# Fitting a nanobody to a bacterial sulfurtransferase

The target is a bacterial sulfurtransferase, or possibly one domain of it: MSDTMTPEELEQKLKGGNPPQVLDVRRKTDRESDPAMIPGAEWKDPEQVGEWGAALGSREVVVYCARGGSVSRSVQENLRQKNIDAKFIEGGLEAWKRSGRSVEKP

The starting binder is a nanobody of 121 residues: QVQLVESGGGLVQAGGSLRLSCAASGFTGKIYSIRWYRQAPGKEREWVAAISLEDGRTYYADSVKGRFTISRDNAKNTVYLQMNSLKPEDTAVYYCNVPYEDERGNLYFYWGQGTQVTVSA

Folding the sequences together gives this model.
Amino acid sequence: MSDTMTPEELEQKLKGGNPPQVLDVRRKTDRESDPAMIPGAEWKDPEQVGEWGAALGSREVVVYCARGGSVSRSVQENLRQKNIDAKFIEGGLEAWKRSGRSVEKP
Amino acid sequence: QVQLVESGGGLVQAGGSLRLSCAASGFTGKIYSIRWYRQAPGKEREWVAAISLEDGRTYYADSVKGRFTISRDNAKNTVYLQMNSLKPEDTAVYYCNVPYEDERGNLYFYWGQGTQVTVSA
């Protein structure tokens, strides 16, 4: 399924002139234990995707959670029902950091 | 030293205009784009506009299209955000942002200190 994006692919888009909207959809507890974020990301509560998902504009959307697992897939499925073709980061924040890429601290 | 300095903020009445500037200096690596974000009290930071330094294309958030214009001065390392038809909901701190790749290939997002824009009813 081509619904994922690698850390390398995201980095190339983040350098471009029209970067995707990157959404950190980690549960609050995961975020509290590791507050670092992918550069330019905004946190969105995955339990409230019904509300904030409806307000997303026309920009390309990429989401990530801690490990690229069930939370990311659940958020993607919810957004797809709203006709938003979101991708999620394969391996999540963990893969981003393991690849040696920089993070932002709040 | 890498620096991003925003200026041009202030207090303006609804319907008015402001022009923000972002002066970028000290970048030894490649800069692909310069962007504006804003953050209102109690809200998440949101993207507003961007200009590609590779081809000059401009991009805008839906909430500001038709009212805001981003431009650059090629003779100066300065990017401008012209804000027209301002509304109270445009009240925020506005930040300039640059994705910067250092000589080792590490990507960083550099942020300025921000400039306050207040739009009164």

The site on the target includes a helical stretch carrying Glu11, Leu14 and Lys15, and the loop that follows it, Gly16, Gly17, Asn18 and Pro19. Other loops contribute Pro39 and Gly40, Ser58 and Arg59, and Gly100, Ser102 and Glu104. The binder's CDR1 and CDR2 face the helix end and the glycine loop, while CDR3 spans Leu14, Pro39 and Ser102.

Numbering runs sequentially along each chain, with no antibody scheme. Each trial mutates the parent, the best design so far. All structures and outcomes are computed, and none has been measured.

## 1. Y59F+L107G

The binder's Tyr59 rests against target Gly17 and Asn18. Leu107 lies on Glu11, Leu14 and Lys15, and its backbone hydrogen-bonds to Ser102. Following Y59F+L107G, the complex is predicted to be far less stable, and no reliable pose emerges. Losing the whole leucine side chain seems costlier than losing a hydroxyl, but the two are not separated.

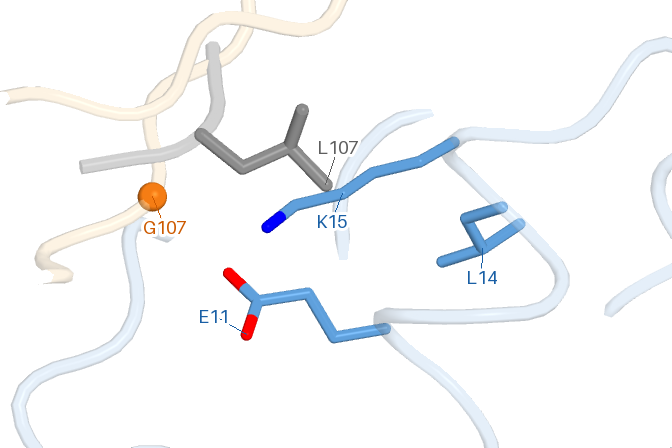
L107G beside Glu11, Leu14 and Lys15, with the old side chain gray, the new one orange and target residues blue, as in all close-ups. The close-ups each come from a single predicted structure, whose polar contacts are dashed; some don't hold up in repeat predictions, and the text doesn't count them.

## 2. L107I+F109K

Binder residues Leu107 and Phe109 both touch target Leu14, and Phe109 also covers Pro39 and Gly40. The short version for L107I+F109K: likely much worse binding. The model cannot place the variant with confidence. Branching closer to the backbone at 107, or removing the ring at 109, could disturb the packing around Leu14.

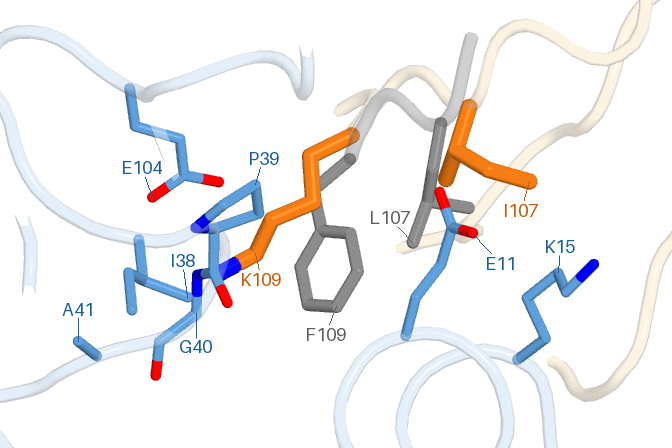
L107I+F109K laid onto the parent's pose, near target Lys15, Pro39, Gly40 and Glu104.

## 3. R57K+Y59S

In CDR2, Arg57 has no lasting contact with the target, while Tyr59 leans on Gly17 and Asn18. Following R57K+Y59S, the binder is expected to bind more tightly, and it becomes the parent.

Lys57 still makes no consistent contact. Ser59 keeps Asn18 and hydrogen-bonds to the Gly17 backbone. Binder Ala50 now meets Gly17, while Tyr108 eases off Ser102. Glycine leaves its backbone exposed, so a short polar side chain plausibly suits it better than a ring.

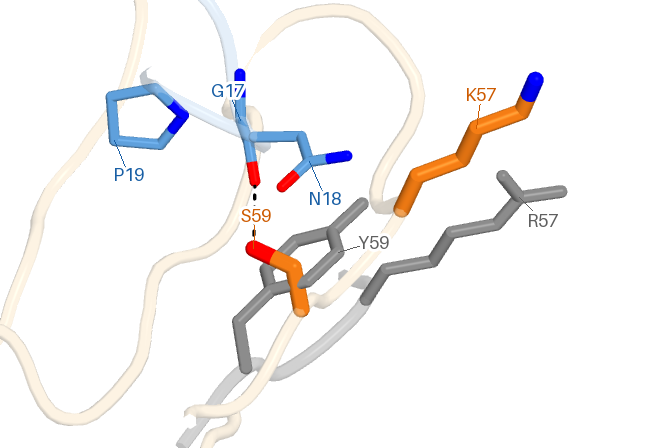
Y59S and R57K by target Gly17, Asn18 and Pro19.

## 4. R35S+S59D+L107H

The binder's Arg35 hydrogen-bonds to the backbone of target Leu14 and Gly16, Ser59 bonds to Gly17, and Leu107 touches Lys15. Against the parent, R35S+S59D+L107H is predicted to bind far more weakly. No dependable pose is found. Three contacting residues change together, so the loss cannot be pinned on one.

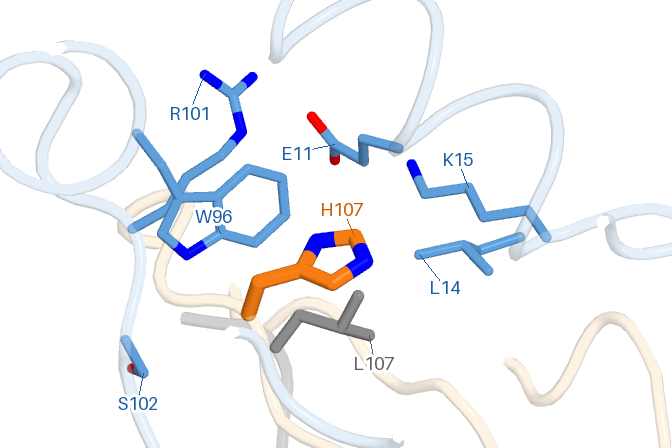
L107H among target Glu11, Leu14, Lys15 and Ser102.

## 5. P99A

Pro99, in CDR3, sits against target Lys15. With P99A in place, the binder is predicted to hold the target more tightly, and the mutation is kept.

Ala99 only grazes Leu14 and Lys15, but Ser59 gains a backbone-to-backbone hydrogen bond with Gly17. Binder Ser33 and Arg35 give up their bonds to Gly16, and Arg35 leaves Pro19. Removing the rigid proline may let the binder settle differently, though the contacts alone do not explain the gain.

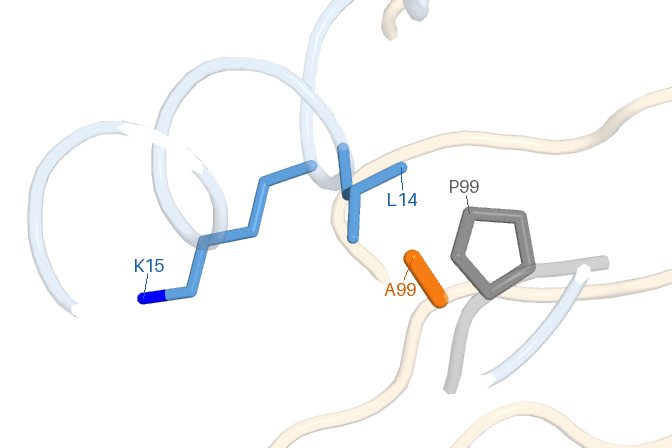
P99A next to target Leu14 and Lys15.

## 6. I51V+S52G+N106K

All three binder residues are marginal contacts: Ile51 with target Gly17, Ser52 with Gly16 and Gly17, and Asn106 with Gly100. Predicted affinity improves with I51V+S52G+N106K, making this the new parent.

Val51 and Gly52 remain marginal, and Lys106 lies against Ser102. Binder Asp55 now meets Gly16 and hydrogen-bonds to the Gly17 backbone, and Lys57 reaches Gly17. Smaller side chains may let CDR2 close on the loop, although Lys106 could share the credit.

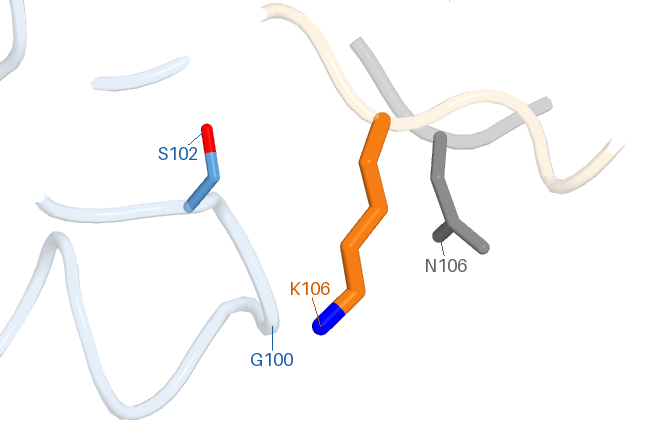
N106K near target Gly100 and Ser102.

## 7. S33D+D55R+S59H

The binder's Ser33 brushes target Leu14, Lys15 and Gly16, while Asp55 and Ser59 both hydrogen-bond to the Gly17 backbone. Following S33D+D55R+S59H, the modelled complex is much less stable and has no trustworthy pose. Replacing both hydrogen-bonding residues with larger ones probably disrupts the fit, and Asp33 may be unwelcome near backbone carbonyls.

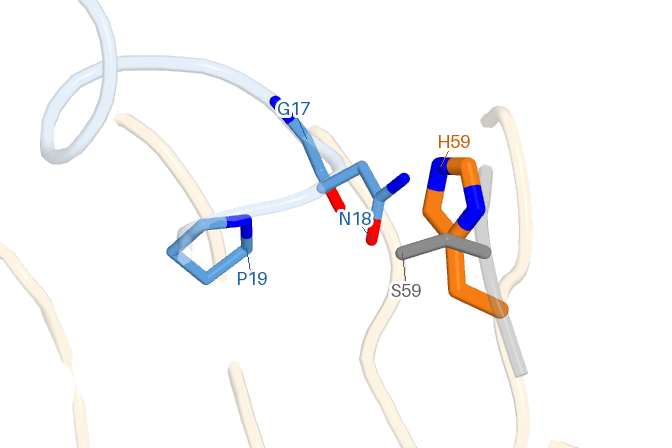
S59H beside target Gly17, Asn18 and Pro19.

## 8. A50Q+D55L

Binder Ala50 fits against target Gly17 and Pro19, and Asp55 contacts Gly16 and bonds to Gly17. In short, A50Q+D55L likely binds far worse. Its placement is uncertain. Glutamine may not fit where a methyl group did, and leucine's side chain cannot hydrogen-bond.

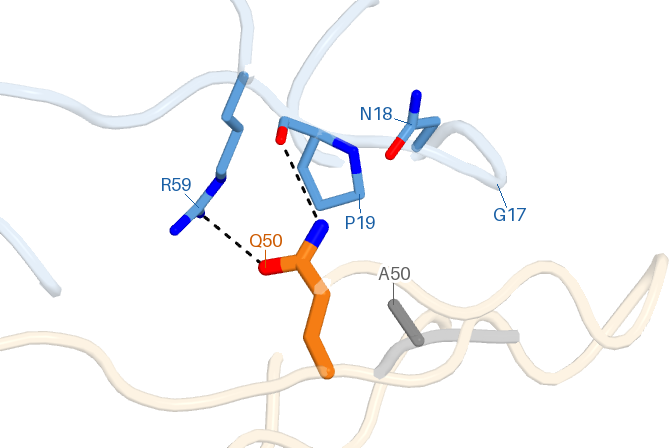
A50Q near target Gly17, Pro19 and Arg59.

## 9. Y108R+F109R

In CDR3, Tyr108 scarcely reaches target Ser102, and Phe109 rests on Leu14 and Pro39. Following Y108R+F109R, the binder is expected to bind much more tightly, and both mutations carry forward.

Arg108 stays peripheral. Arg109 lies along Pro39 and Gly40 and forms a salt bridge with Glu104. Binder Leu107 moves from Lys15 to Leu14, and Glu101 loses its salt bridge to Lys15. Arginine probably suits 109 because its stem packs while its tip pairs with the acid, but Arg108 may also contribute. The lysine in trial 2 came with L107I, so it says little about charge here.

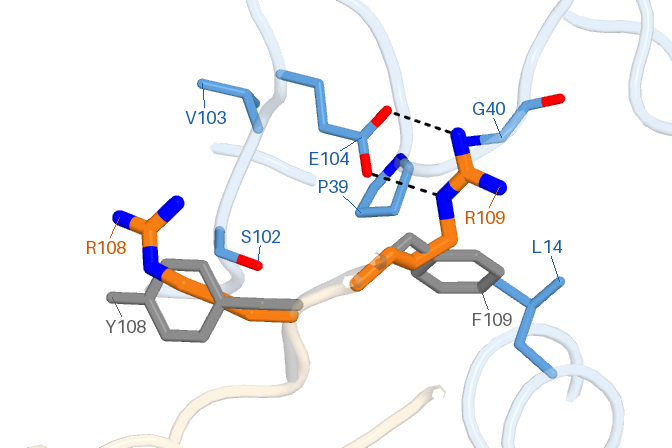
F109R and Y108R with target Pro39, Gly40, Ser102 and Glu104.

## 10. R108W

The binder's Arg108 makes only a glancing contact with target Ser102. Compared with the parent, the R108W variant is predicted to bind far more weakly.

Trp108 does pack against Ser102, but Leu107 returns from Leu14 to Lys15, and the Glu101 salt bridge with Lys15 reappears. The ring may push CDR3 back toward its earlier arrangement, or the lost positive charge may matter. Position 108 evidently counts despite touching so little.

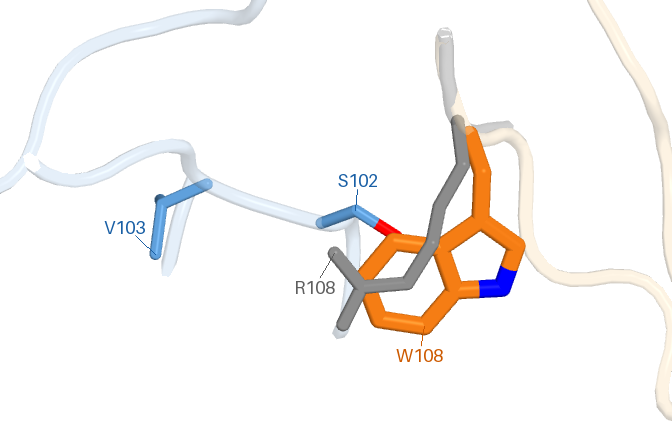
R108W by target Ser102 and Val103.

## 11. S33V+K106R+R109L

Binder Ser33 skims the target's helix end, Lys106 now hydrogen-bonds to the Gly100 backbone, and Arg109 pairs with Glu104. With S33V+K106R+R109L, the binder is predicted to hold on more loosely.

The pose shifts. Val33 contacts Lys15 and Gly16, Arg106 lies on Ser102, and Leu109 has just a backbone bond to Glu104. Arg35 gains bonds to the glycine loop, but Asp55 leaves it and Ala50 loses Pro19. The missing salt bridge and loosened CDR2 are both plausible causes.

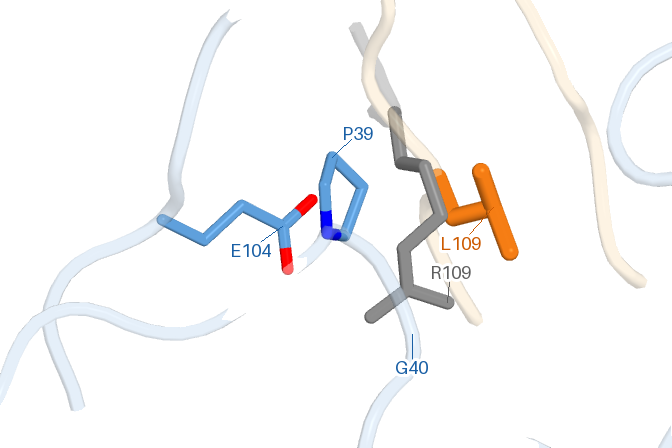
R109L near target Pro39, Gly40 and Glu104.

## 12. L107N

The binder's Leu107 packs against target Leu14 and bonds through its backbone to Ser102. Predicted affinity declines sharply with L107N.

Asn107 keeps the backbone bond and hydrogen-bonds to Glu11, but it leaves Leu14, and Arg109 loses its salt bridge with Glu104. The leucine's nonpolar contact appears to position CDR3 in a way that an amide of similar size cannot.

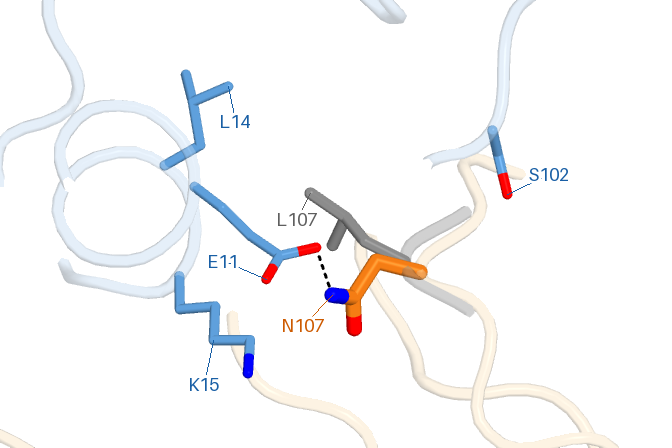
L107N among target Glu11, Leu14, Lys15 and Ser102.

## 13. S33Q+A50D

Binder Ser33 lightly touches target Leu14, Lys15 and Gly16, and Ala50 sits on Gly17 and Pro19. Following S33Q+A50D, the complex is computed to be far less stable, with no convincing pose. Both mutations add bulk near the target's backbone, and Asp50 would likely bury a charge against proline.

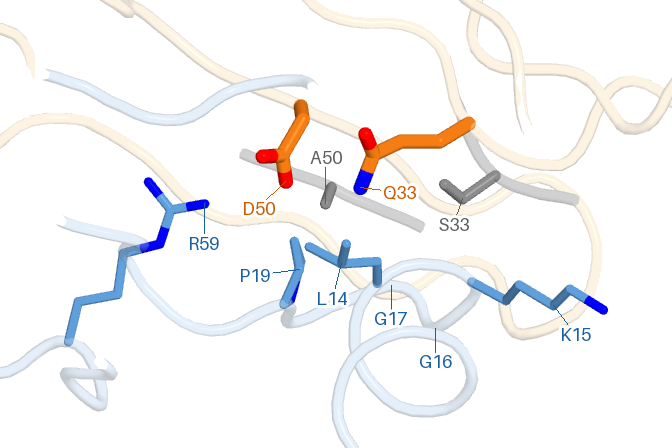
A50D and S33Q facing the target from Leu14 to Pro19.

## 14. V51I+K57R

These mutations restore two starting residues in CDR2, where Val51 grazes target Gly17 and Lys57 rests on it. The short version for V51I+K57R: likely no real change in binding, so the parent stays.

Ile51 and Arg57 make the same contacts as the residues they replace. This suggests that the gains in trials 3 and 6 came mainly from the other mutations.

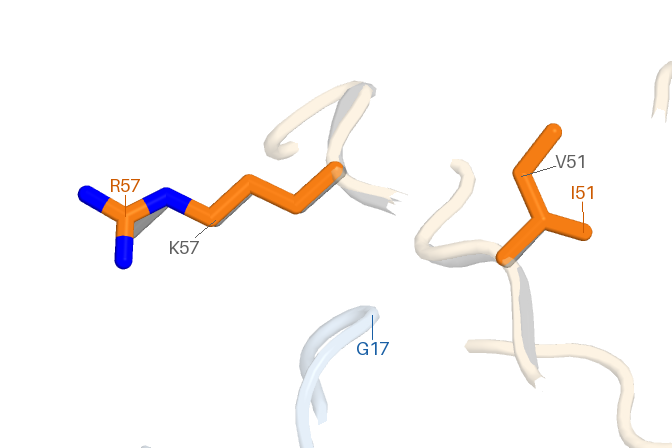
K57R and V51I beside target Gly17.

## 15. R35E+G52N

The binder's Arg35 hydrogen-bonds to the backbone of target Leu14, and Gly52 lies just within reach of Gly16 and Gly17. Following R35E+G52N, the binder is expected to bind much less tightly.

Glu35 loses that bond and only brushes Pro19 and Arg59. Asn52 bonds to the Gly16 backbone and touches Gly17, but Asp55 loses both glycines and Ala50 leaves Pro19. A carboxylate cannot donate a hydrogen bond to a carbonyl, and asparagine may wedge CDR2 away.

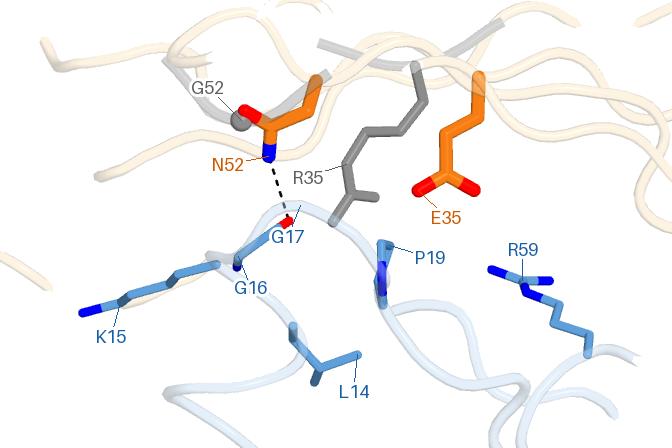
G52N and R35E near target Leu14, Gly16, Gly17 and Pro19.

## 16. S33F+G52R+S59D

Binder Ser33 and Gly52 both skim target Gly16, while Ser59 bonds to Gly17 and touches Asn18. Set against the parent, S33F+G52R+S59D is predicted to be a far weaker binder.

The binder shifts, with Phe33 covering Lys15, Gly16 and Gly17, and neither Arg52 nor Asp59 holding a contact. Arg35 and Trp47 find new bonds to the loop, but Trp47 leaves target Arg59, Ala50 leaves Pro19 and Asp55 leaves Gly16. The added bulk probably displaces CDR2.

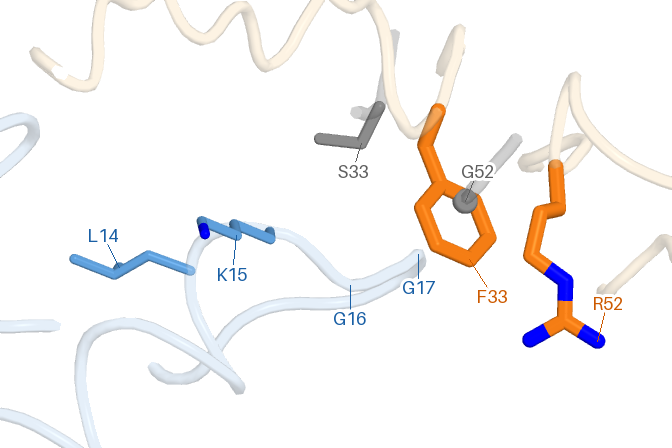
S33F and G52R by target Leu14, Lys15, Gly16 and Gly17.

## 17. S59Y+K106R

The binder's Ser59 and Lys106 hydrogen-bond to the target backbone at Gly17 and Gly100, respectively. With S59Y+K106R, the modelled binding is much looser.

Tyr59 packs on Gly17 and Asn18 without those bonds, and Arg106 only grazes Gly100 and Ser102. Ser33 and Arg35 bond to Gly16 again, while Asp55 leaves the loop and Ala50 loses Pro19. The ring likely holds CDR2 off, consistent with trial 3, though Arg106 may add to the loss.

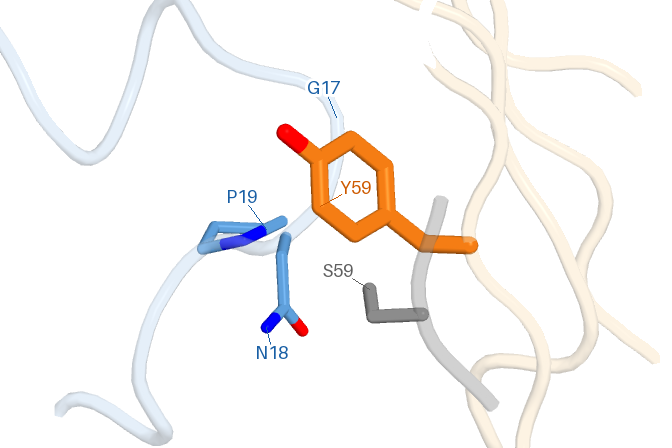
S59Y against target Gly17, Asn18 and Pro19.

## 18. S33R

Ser33, in CDR1, sits at the edge of contact with target Leu14, Lys15 and Gly16. Predicted affinity falls steeply with S33R, and no credible pose remains. Every variant with a larger residue here has fared worse, which suggests limited room. Repulsion from Lys15 could be a further cost for arginine.

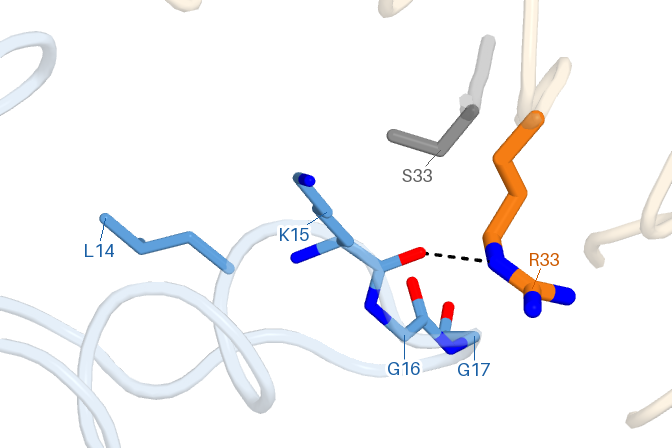
S33R near target Leu14, Lys15, Gly16 and Gly17.

## What the target wants

The best design is the variant from trial 9, carrying I51V+S52G+R57K+Y59S+P99A+N106K+Y108R+F109R. It is predicted to bind far better than the start, with a confidently modelled interface.

Its sequence is: QVQLVESGGGLVQAGGSLRLSCAASGFTGKIYSIRWYRQAPGKEREWVAAVGLEDGKTSYADSVKGRFTISRDNAKNTVYLQMNSLKPEDTAVYYCNVAYEDERGKLRRYWGQGTQVTVSA

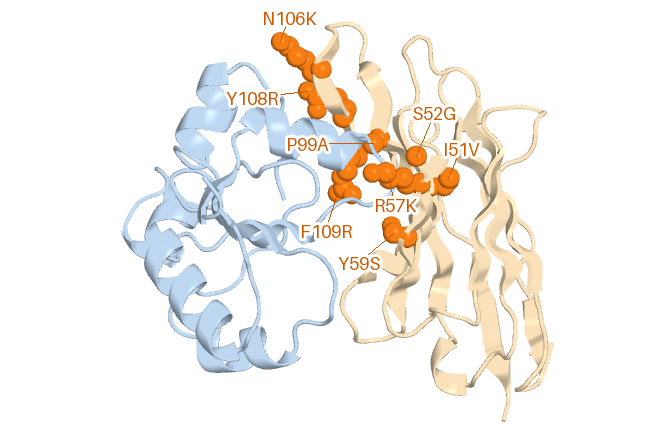
The final complex, with the target pale blue, the binder pale orange and side chains that differ from the start as orange spheres.

Along the target's Leu14 to Pro19 stretch, the predictions favor a close approach and hydrogen bonds to the backbone. That means small binder residues at Ser33, Ala50 and Gly52, with Asp55 and Ser59 bonding to Gly17 and Arg35 bonding to Leu14. Most of these preferences are inferred from combined mutations. Positions 51 and 57 tolerate the conservative swaps tried. Around this core, binder Tyr32 contacts target Lys15, Trp47 contacts Arg59, and Asp62 bonds to Ser58.

In CDR3, the predictions favor alanine over proline at 99, a nonpolar Leu107 against target Leu14, and a long, positive Arg109 running past Pro39 and Gly40 to Glu104. Lys106 bonds to the Gly100 backbone, and arginine is preferred to tryptophan at 108.

They disfavor bulk facing the glycine loop, an acid at 35, and a polar residue at 107. New contacts, even hydrogen bonds, do not appear to pay when they come at the cost of CDR2's fit or Leu107's contact with Leu14.